Q: The target is an isochorismatase family protein from Vibrio vulnificus, possibly just one domain of it.

Target sequence: MLEKEKTGLIVVDVQGKLAQMVDQSEQMINNITKLIEGAKQLALPIIWLEQIPENLGATVAPIANALQEHKPLHKSTFSGCGTKAISDAIQASNVQQWLLCGIEAHICVYQTAVDLKHMGYQVEVVTERVESCISSSCCFC

Starting binder sequence: QERERLLREMRNFVEHFNDNPDMIVFTAKSISLGYSEEVKELFWEVVKELGTPEIIERVKKVLFP

Co-folded model of the target and the binder:
């Protein structure tokens, strides 16, 4: 109950070229989209990350459309916390815990989760594991 | 320092996922697509140091096809 009022969502690097490498990427994208819509209904702070969009492309359209009220923060670091503007946004959000979503197999999700824990947050990586092809599963808790 | 942070993150990642080669190979593919040659070379050195033989072979094919 109180946890929801102190919870934020971070959407990590769900970009076209990376998503194309994920087996069942449409299912992953749909699940992340549902999570974003739920966070918006609960008025949770949402931080939207993109890794080097010049090279990796923009966030996939269904997710970008769900986030159209937000602006992506760009990074070239693995962890989002390695980029000052992102770290500042995280700290300014006044939350006690973060939900993280993205491509679980990607180092950026892992390292962001590690750094958030080091900063004192509770962290839940939202993943849904289905081992079916390139071995990179859909990345929810 | 940025370089030292990258190496620490890479070592942590490879050590943590050494029993899941597909996770490490996915990250190698990501690096090959959008990161600098310096990052690619750093990741390769970490994988050579810490990876299993399977991981080393698969990552080599991704980074240096």
């Amino acid at each position: 109950m109180l946890e929801k009022e102190k919870t934020g969502l971070i959407v990590v690097d769900v970009q076209g070229k990376l998503a194309q490498m994920v087996d069942q990427s449409e299912q992953m994208i749909n699940n992340i989209t549902k999570l974003i819509e739920g966070a918006k209904q609960l008025a949770l702070p949402i931080i939207w990350l993109e890794q080097i969009p010049e090279n990796l492309g923009a966030t996939v359209a269904p997710i970008a459309n769900a986030l159209q009220e937000h602006k992506p923060l760009h990074k070239s670091t693995f962890s989002g916390c390695g980029t000052k503007a992102i770290s500042d946004a995280i700290q300014a959000s006044n939350v006690q815990q973060w939900l993280l979503c993205g491509i679980e197999a990607h180092i950026c999700v892992y390292q962001t989760a590690v750094d958030l824990k080091h900063m004192g947050y509770q962290v839940e990586v939202v993943t849904e594991r289905v081992e079916s092809c390139i071995s990179s599963s859909c990345c929810f808790c | 320092q940025e370089r030292e942070r990258l190496l620490r993150e890479m070592r942590n990642f490879v050590e943590h996922f050494n029993d899941n080669p597909d996770m490490i190979v996915f990250t190698a593919k990501s690096i090959s697509l959008g990161y600098s040659e310096e990052v690619k070379e750093l990741f390769w050195e970490v994988v050579k140091e810490l990876g299993t033989p399977e991981i080393i072979e698969r990552v080599k094919k991704v980074l240096f096809p």

A: All the structures here are predicted, and computation, not measurement, decides whether a mutation strengthens, weakens or maintains binding.

Q: What does F to L at position 26, in the binder's second helix, do?

A: The mutant ranks about level with the starting sequence. F26 lies against the target's M21, V22, I103, A105 and H106, whereas the smaller leucine only grazes I103, E104 and H106. The contacts don't explain why this costs so little. F26 stays.

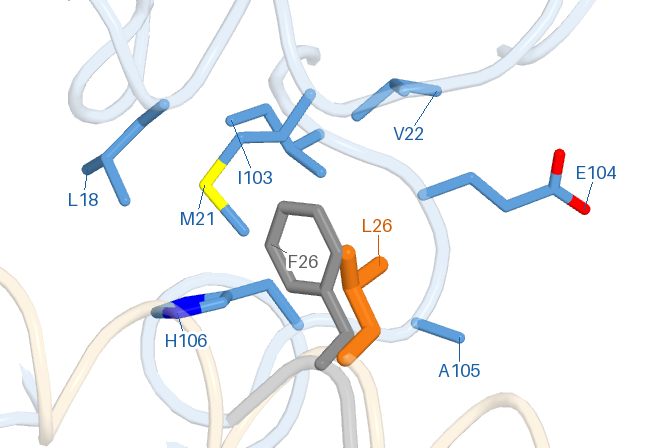
F26L near the target's M21, V22, I103 and H106, with the old side chain gray, the new one orange and target residues blue. Throughout, dashed lines are the polar contacts of just the one model drawn; a bond that most other predictions lack is treated as absent in the text.

Q: What about F to Q at position 13 with L to S at position 33?

A: The modelled interaction gets weaker, and the binder cannot be placed reliably. In the parent sequence, F13 in the first helix rests on the target's I107 and Y110, and L33 in the second on its M21. Both mutations make a hydrophobic contact residue polar, so either could be responsible.

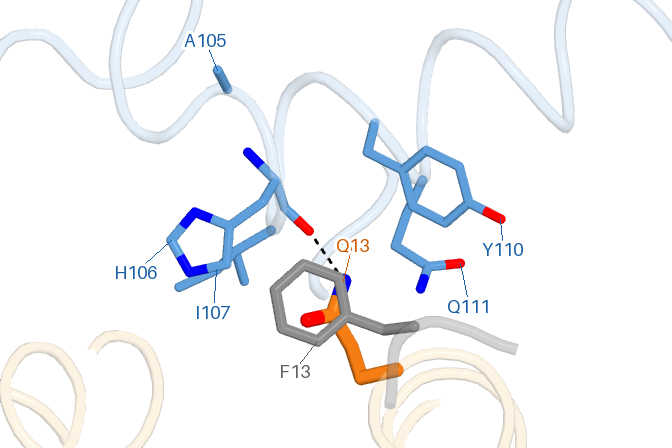
F13Q beside the target's H106, I107 and Y110.

Q: And K to R at position 29, in the second helix?

A: It ranks lower and is dropped. K29 leans on the target's M21. Arginine keeps the charge and a long chain, but the mutant's placement is uncertain, so no contact explains the decline.

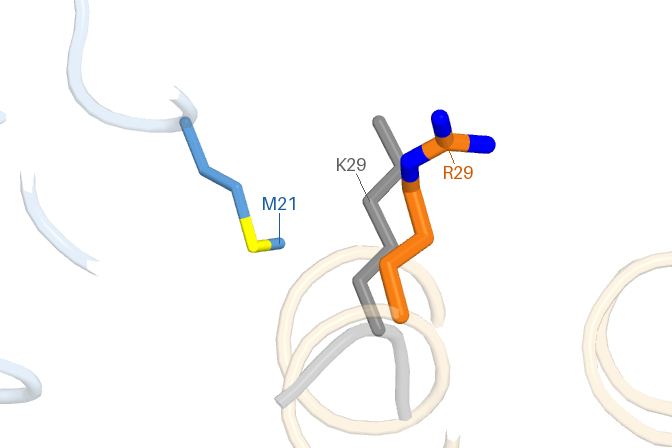
K29R next to the target's M21.

Q: How does L to Y at position 6, in the first helix, fare?

A: The modelled interaction gets much stronger, and this mutant becomes the parent sequence. Leucine sits against the target's F78. Tyrosine keeps that contact and adds a hydrogen bond to the backbone of the target's S76. It probably suits the site by offering both a ring for F78 and a hydroxyl with enough reach.

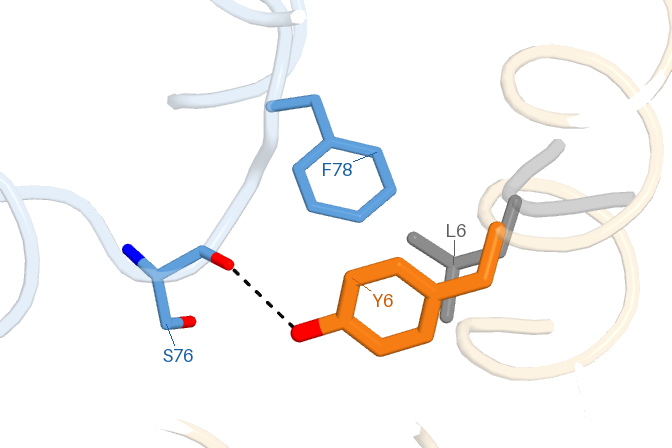
L6Y with the target's S76 and F78.

Q: With Y6 present, what does K to R at position 29 do?

A: The ranking is essentially unchanged, so K29 remains. Arginine touches the target's M21 just as lysine does. The same mutation ranked lower before, which suggests that its effect depends on the surrounding sequence.

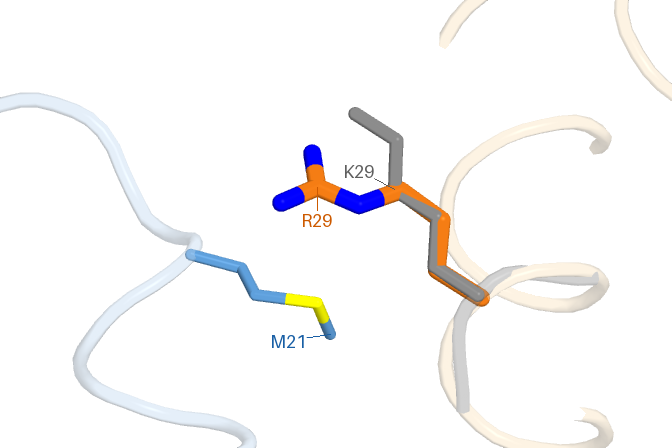
K29R and the target's M21, in the binder carrying Y6.

Q: Next is F to R at position 13 with H to Q at position 16.

A: That ranks far lower, with no dependable model of the complex. In the parent sequence both residues touch the target's Y110, and F13 also covers I107. Removing both rings and putting a charge by a hydrophobic patch may be costly, though the effects can't be separated.

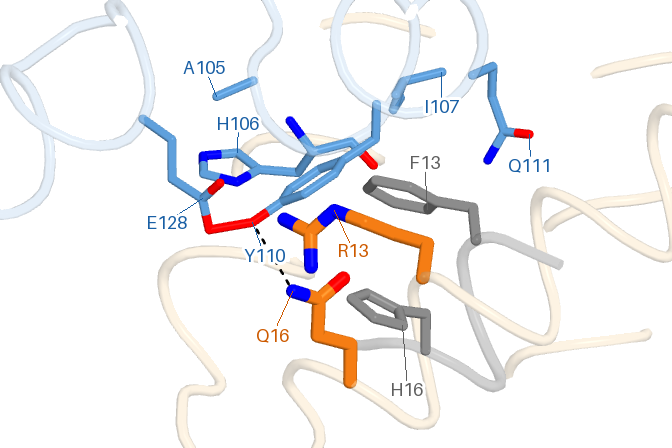
F13R and H16Q near the target's I107, Y110 and Q111.

Q: What comes of F to E at position 13 and S to Q at position 30?

A: The modelled interaction weakens. E13 touches the target's F78 and I107 but not Y110. Q30 reaches the target's L18, M21 and I107, giving up serine's hydrogen bond to H106. The binder's E2 and R5 gain contacts while its M23 and F26 lose some, suggesting a shifted, poorer fit. Neither mutation is kept.

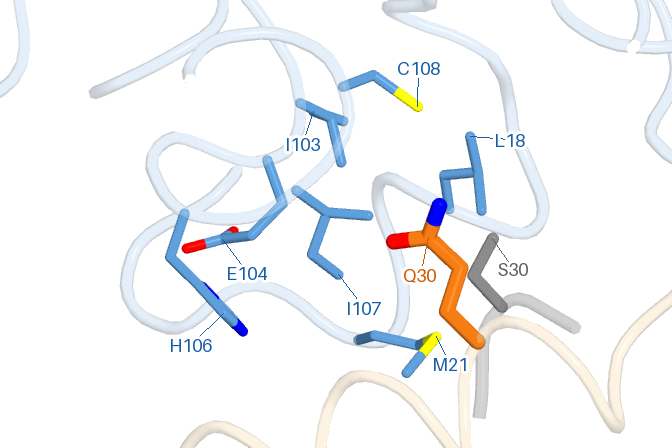
S30Q among the target's L18, M21, H106 and I107.

Q: Take F to L at position 13 with M to V at position 23.

A: This mutant falls far below the parent sequence, and its position on the target is unresolved. Leucine is hydrophobic but lacks the ring that F13 sets against the target's I107 and Y110. Valine is shorter and more branched than M23, which meets the target's A105 from the second helix. Either shape change might matter.

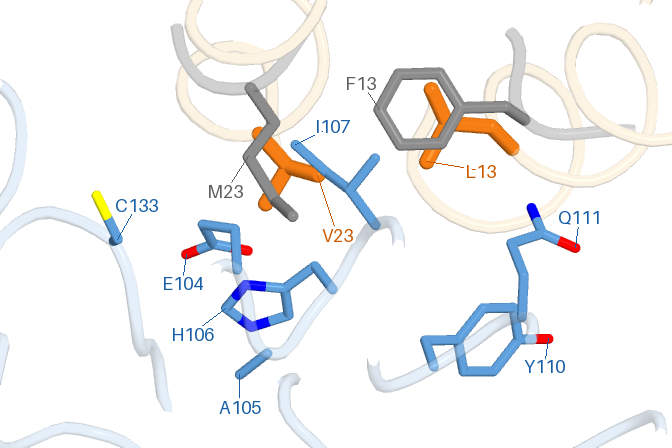
F13L and M23V near the target's A105, I107 and Y110.

Q: And R to E at position 5 with H to R at position 16?

A: The modelled interaction is much weaker, and no trustworthy arrangement emerges. R5, in the first helix, forms a salt bridge with the target's D115, so glutamate would probably turn attraction into repulsion. Replacing the H16 ring beside the target's Y110 may also contribute.

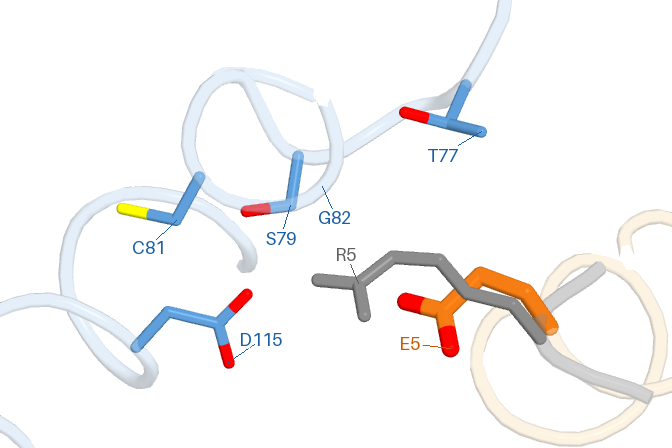
R5E near the target's C81, G82 and D115.

Q: What happens with N to D at position 12 and K to R at position 29?

A: The mutant ranks higher, and both mutations join the parent sequence. N12, in the first helix, only brushes the target's Y110 and Q111. Aspartate, a good hydrogen-bond acceptor, bonds to both and lies against Y110, while the binder's E9 gains a backbone hydrogen bond to Q111. R29 still touches the target's M21. Since K to R alone was neutral in this background, D12 is the likelier source of the gain.

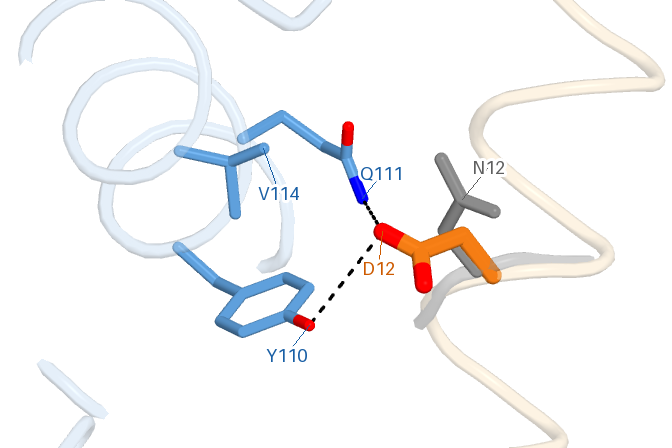
N12D with the target's Y110, Q111 and V114.

Q: How about M to A at position 23 with Y to M at position 35?

A: The modelled interaction strengthens, and both are carried forward. A23 hardly reaches the target's A105, which now meets the binder's F17 instead of its F26. M35, in the loop after the second helix, keeps tyrosine's contact with the target's F78 but loses I52 and the hydrogen bond to Q51. Smaller side chains may let the helices settle better, but the contacts don't clearly explain the gain or assign it to either mutation.

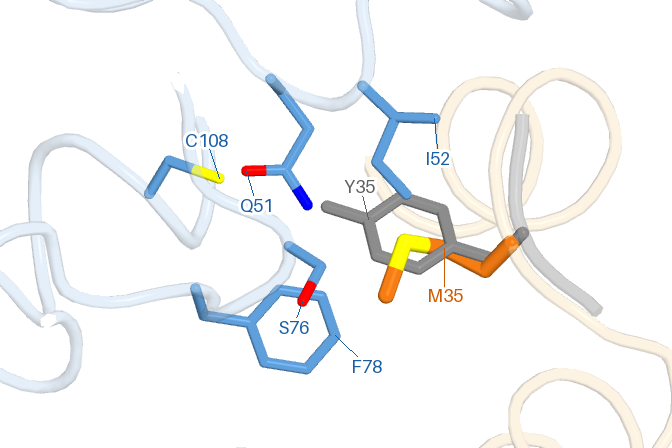
Y35M near the target's Q51, I52 and F78.

Q: Now R to Y at position 5 and D to N at position 12?

A: Together they rank far lower, leaving the binding geometry in doubt. Tyrosine cannot form R5's salt bridge to the target's D115, and asparagine removes the charge from the residue bonding to the target's Y110 and Q111. Both are plausible causes.

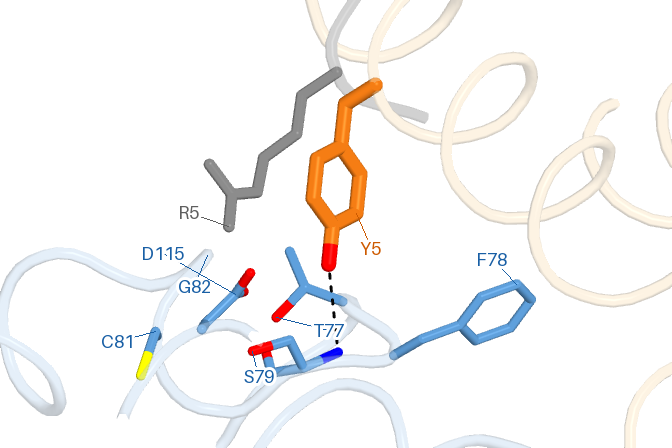
R5Y near the target's F78 and D115.

Q: What does M to G at position 35 do?

A: It makes the modelled interaction much weaker, and the binder has no well-defined placement. Glycine leaves no side chain for the target's F78 and makes the loop more flexible. Tyrosine and methionine both reach F78, so this position seems to need some hydrophobic bulk.

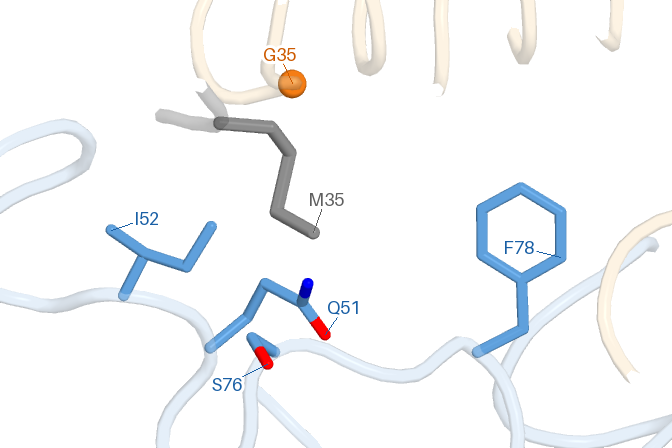
M35G near the target's I52 and F78.

Q: And A to L at position 23 with G to E at position 34?

A: The ranking drops sharply. L23 contacts the target's A105. E34, at the end of the second helix, keeps the backbone hydrogen bond to the target's N55, adds bonds to Q51 and H106, and touches L56. However, the binder's F17 loses A105 to F26, S30 fits less closely against H106, and L33 leaves the target's M21. The added bulk may disturb more than the new bonds repay.

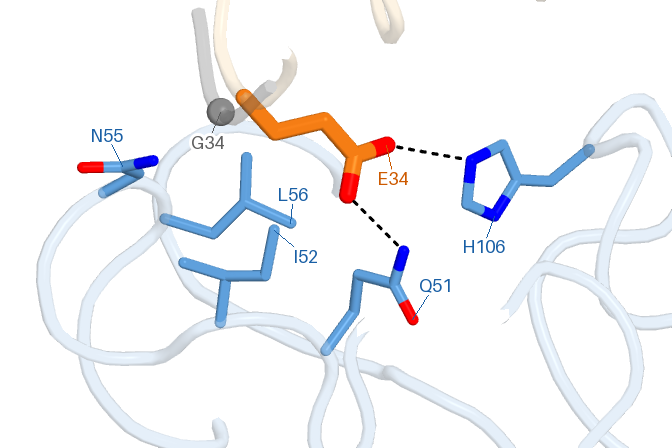
G34E among the target's Q51, N55, L56 and H106.

Q: What about D to Y at position 12?

A: The modelled interaction becomes far weaker, with no reliable structure to inspect. A large neutral ring probably cannot reproduce aspartate's short-reach hydrogen bonds to the target's Y110 and Q111. Asparagine also makes little contact there, so both size and charge may count.

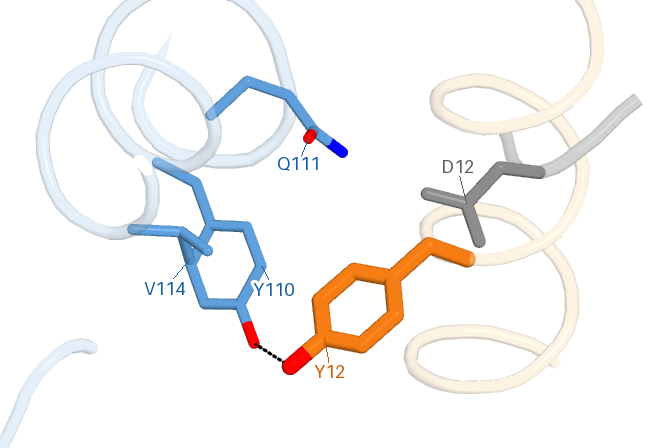
D12Y beside the target's Y110, Q111 and V114.

Q: How do D to N at position 12 and F to Q at position 17 fare?

A: They rank well below the parent sequence, and the predicted complex is uncertain. Besides losing the aspartate, the first helix loses the F17 ring that lies against the target's A105 and Y110. Glutamine is probably a poor substitute there, but its share is unknown.

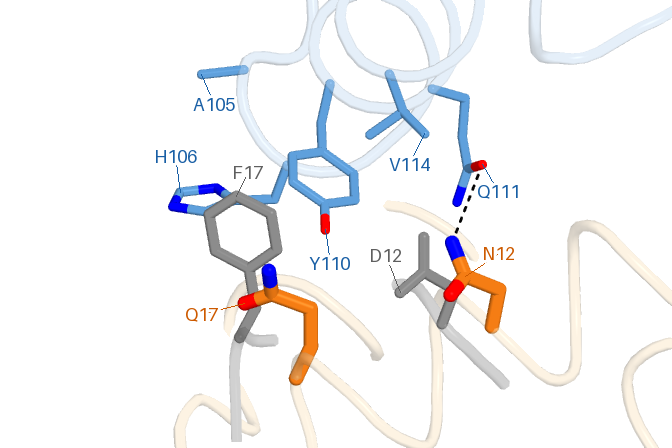
D12N and F17Q near the target's A105, Y110 and Q111.

Q: Consider F to Q at position 13 with M to Y at position 35.

A: The modelled interaction weakens greatly. Q13 hydrogen-bonds to the backbone of the target's H106 but gives up phenylalanine's hydrophobic contact with H106, I107 and Y110. Y35 touches the target's Q51 and I52 as well as F78. The binder's F17 and F26 lose contacts, while its E2 and R5 gain some. Earlier parent sequences accommodate Y35, so Q13 is the likelier culprit, though it isn't isolated.

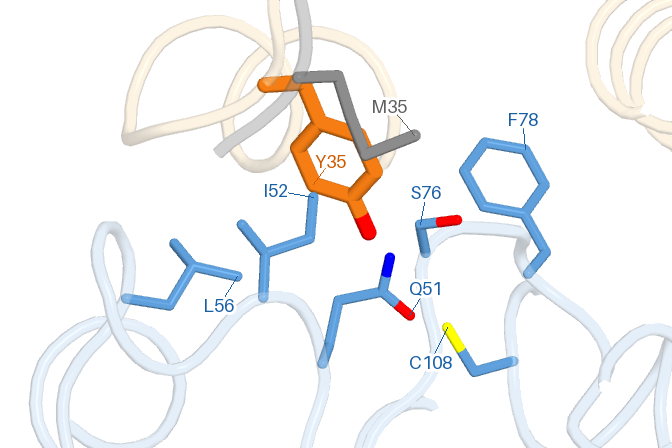
M35Y near the target's Q51, I52 and F78.

Q: And R to Q at position 5 with L to P at position 33?

A: This mutant ranks lower. Q5 makes no lasting contact in place of the salt bridge to the target's D115. P33 leaves the target's M21 and only skims N55 and L56. Proline may also distort the helix, and either mutation could explain the result.

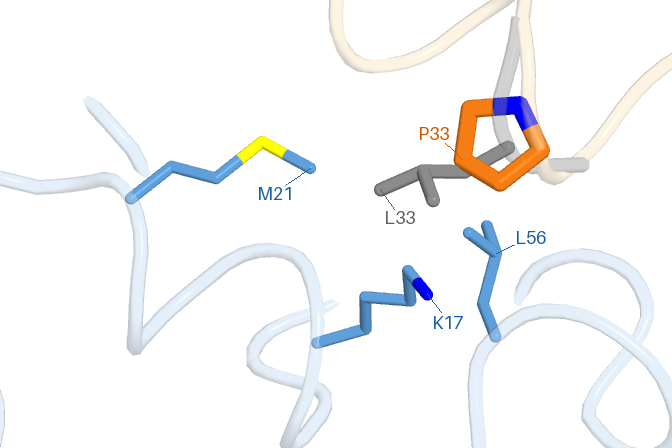
L33P near the target's K17, M21 and L56.

Q: What follows from E to A at position 9 with F to L at position 26?

A: A much weaker modelled interaction. A9, in the first helix, keeps its contact and backbone hydrogen bond with the target's Q111 but loses F78. It removes a negative charge near the target's D115, yet the binder's R5 loses its salt bridge there. L26 withdraws from the target's L18, M21 and V22. That mutation was neutral in the starting sequence, which points toward A9, but the background has since changed.

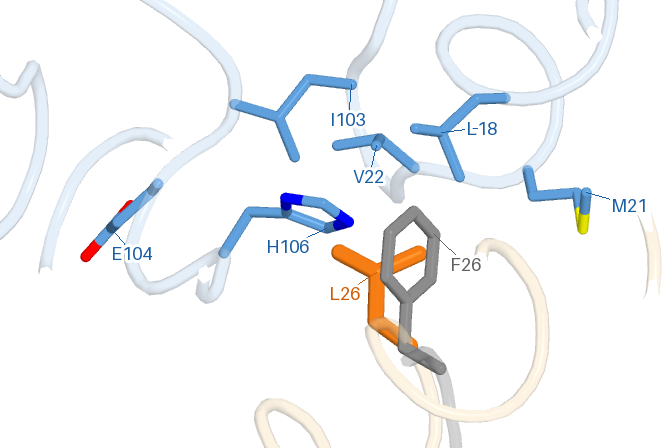
F26L near the target's L18, M21, V22 and I103.

Q: Which design ranks highest overall?

A: The one carrying Y6, D12, A23, R29 and M35. It ranks far above the start, and its interface is predicted with confidence.

Final sequence: QERERYLREMRDFVEHFNDNPDAIVFTARSISLGMSEEVKELFWEVVKELGTPEIIERVKKVLFP

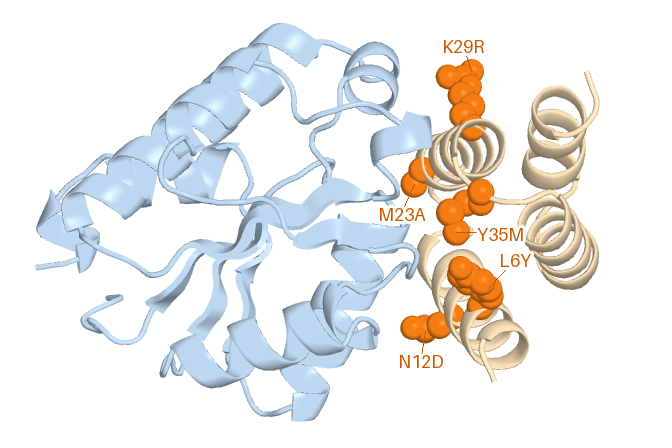
The final complex, with the target pale blue, the binder pale orange and side chains that differ from the start as orange spheres.

Q: What does this target want from a binder?

A: The predictions favor hydrophobic cover for the target's F78, supplied by Y6, M10, I31 and M35, with tyrosine at position 6 also bonding to the target's S76 backbone. They favor rings at binder positions 13, 16 and 17 around the target's Y110. Every mutant replacing F13 ranks lower, although each carries a second mutation.

Among polar contacts, they favor aspartate at position 12 for the target's Y110 and Q111, and arginine at position 5 for its D115. In the second helix, F26, R29 and L33 cover the target's M21, while the small T27, S30 and G34 hydrogen-bond to its I107, H106 and N55, respectively.

The predictions disfavor tyrosine at position 12 and glycine at 35. With less certainty, because the mutations come in pairs, they also disfavor removing R5 or E9, enlarging positions 23, 30 or 34, and putting serine or proline at 33. New hydrogen bonds appear most useful when the hydrophobic fit around them is preserved.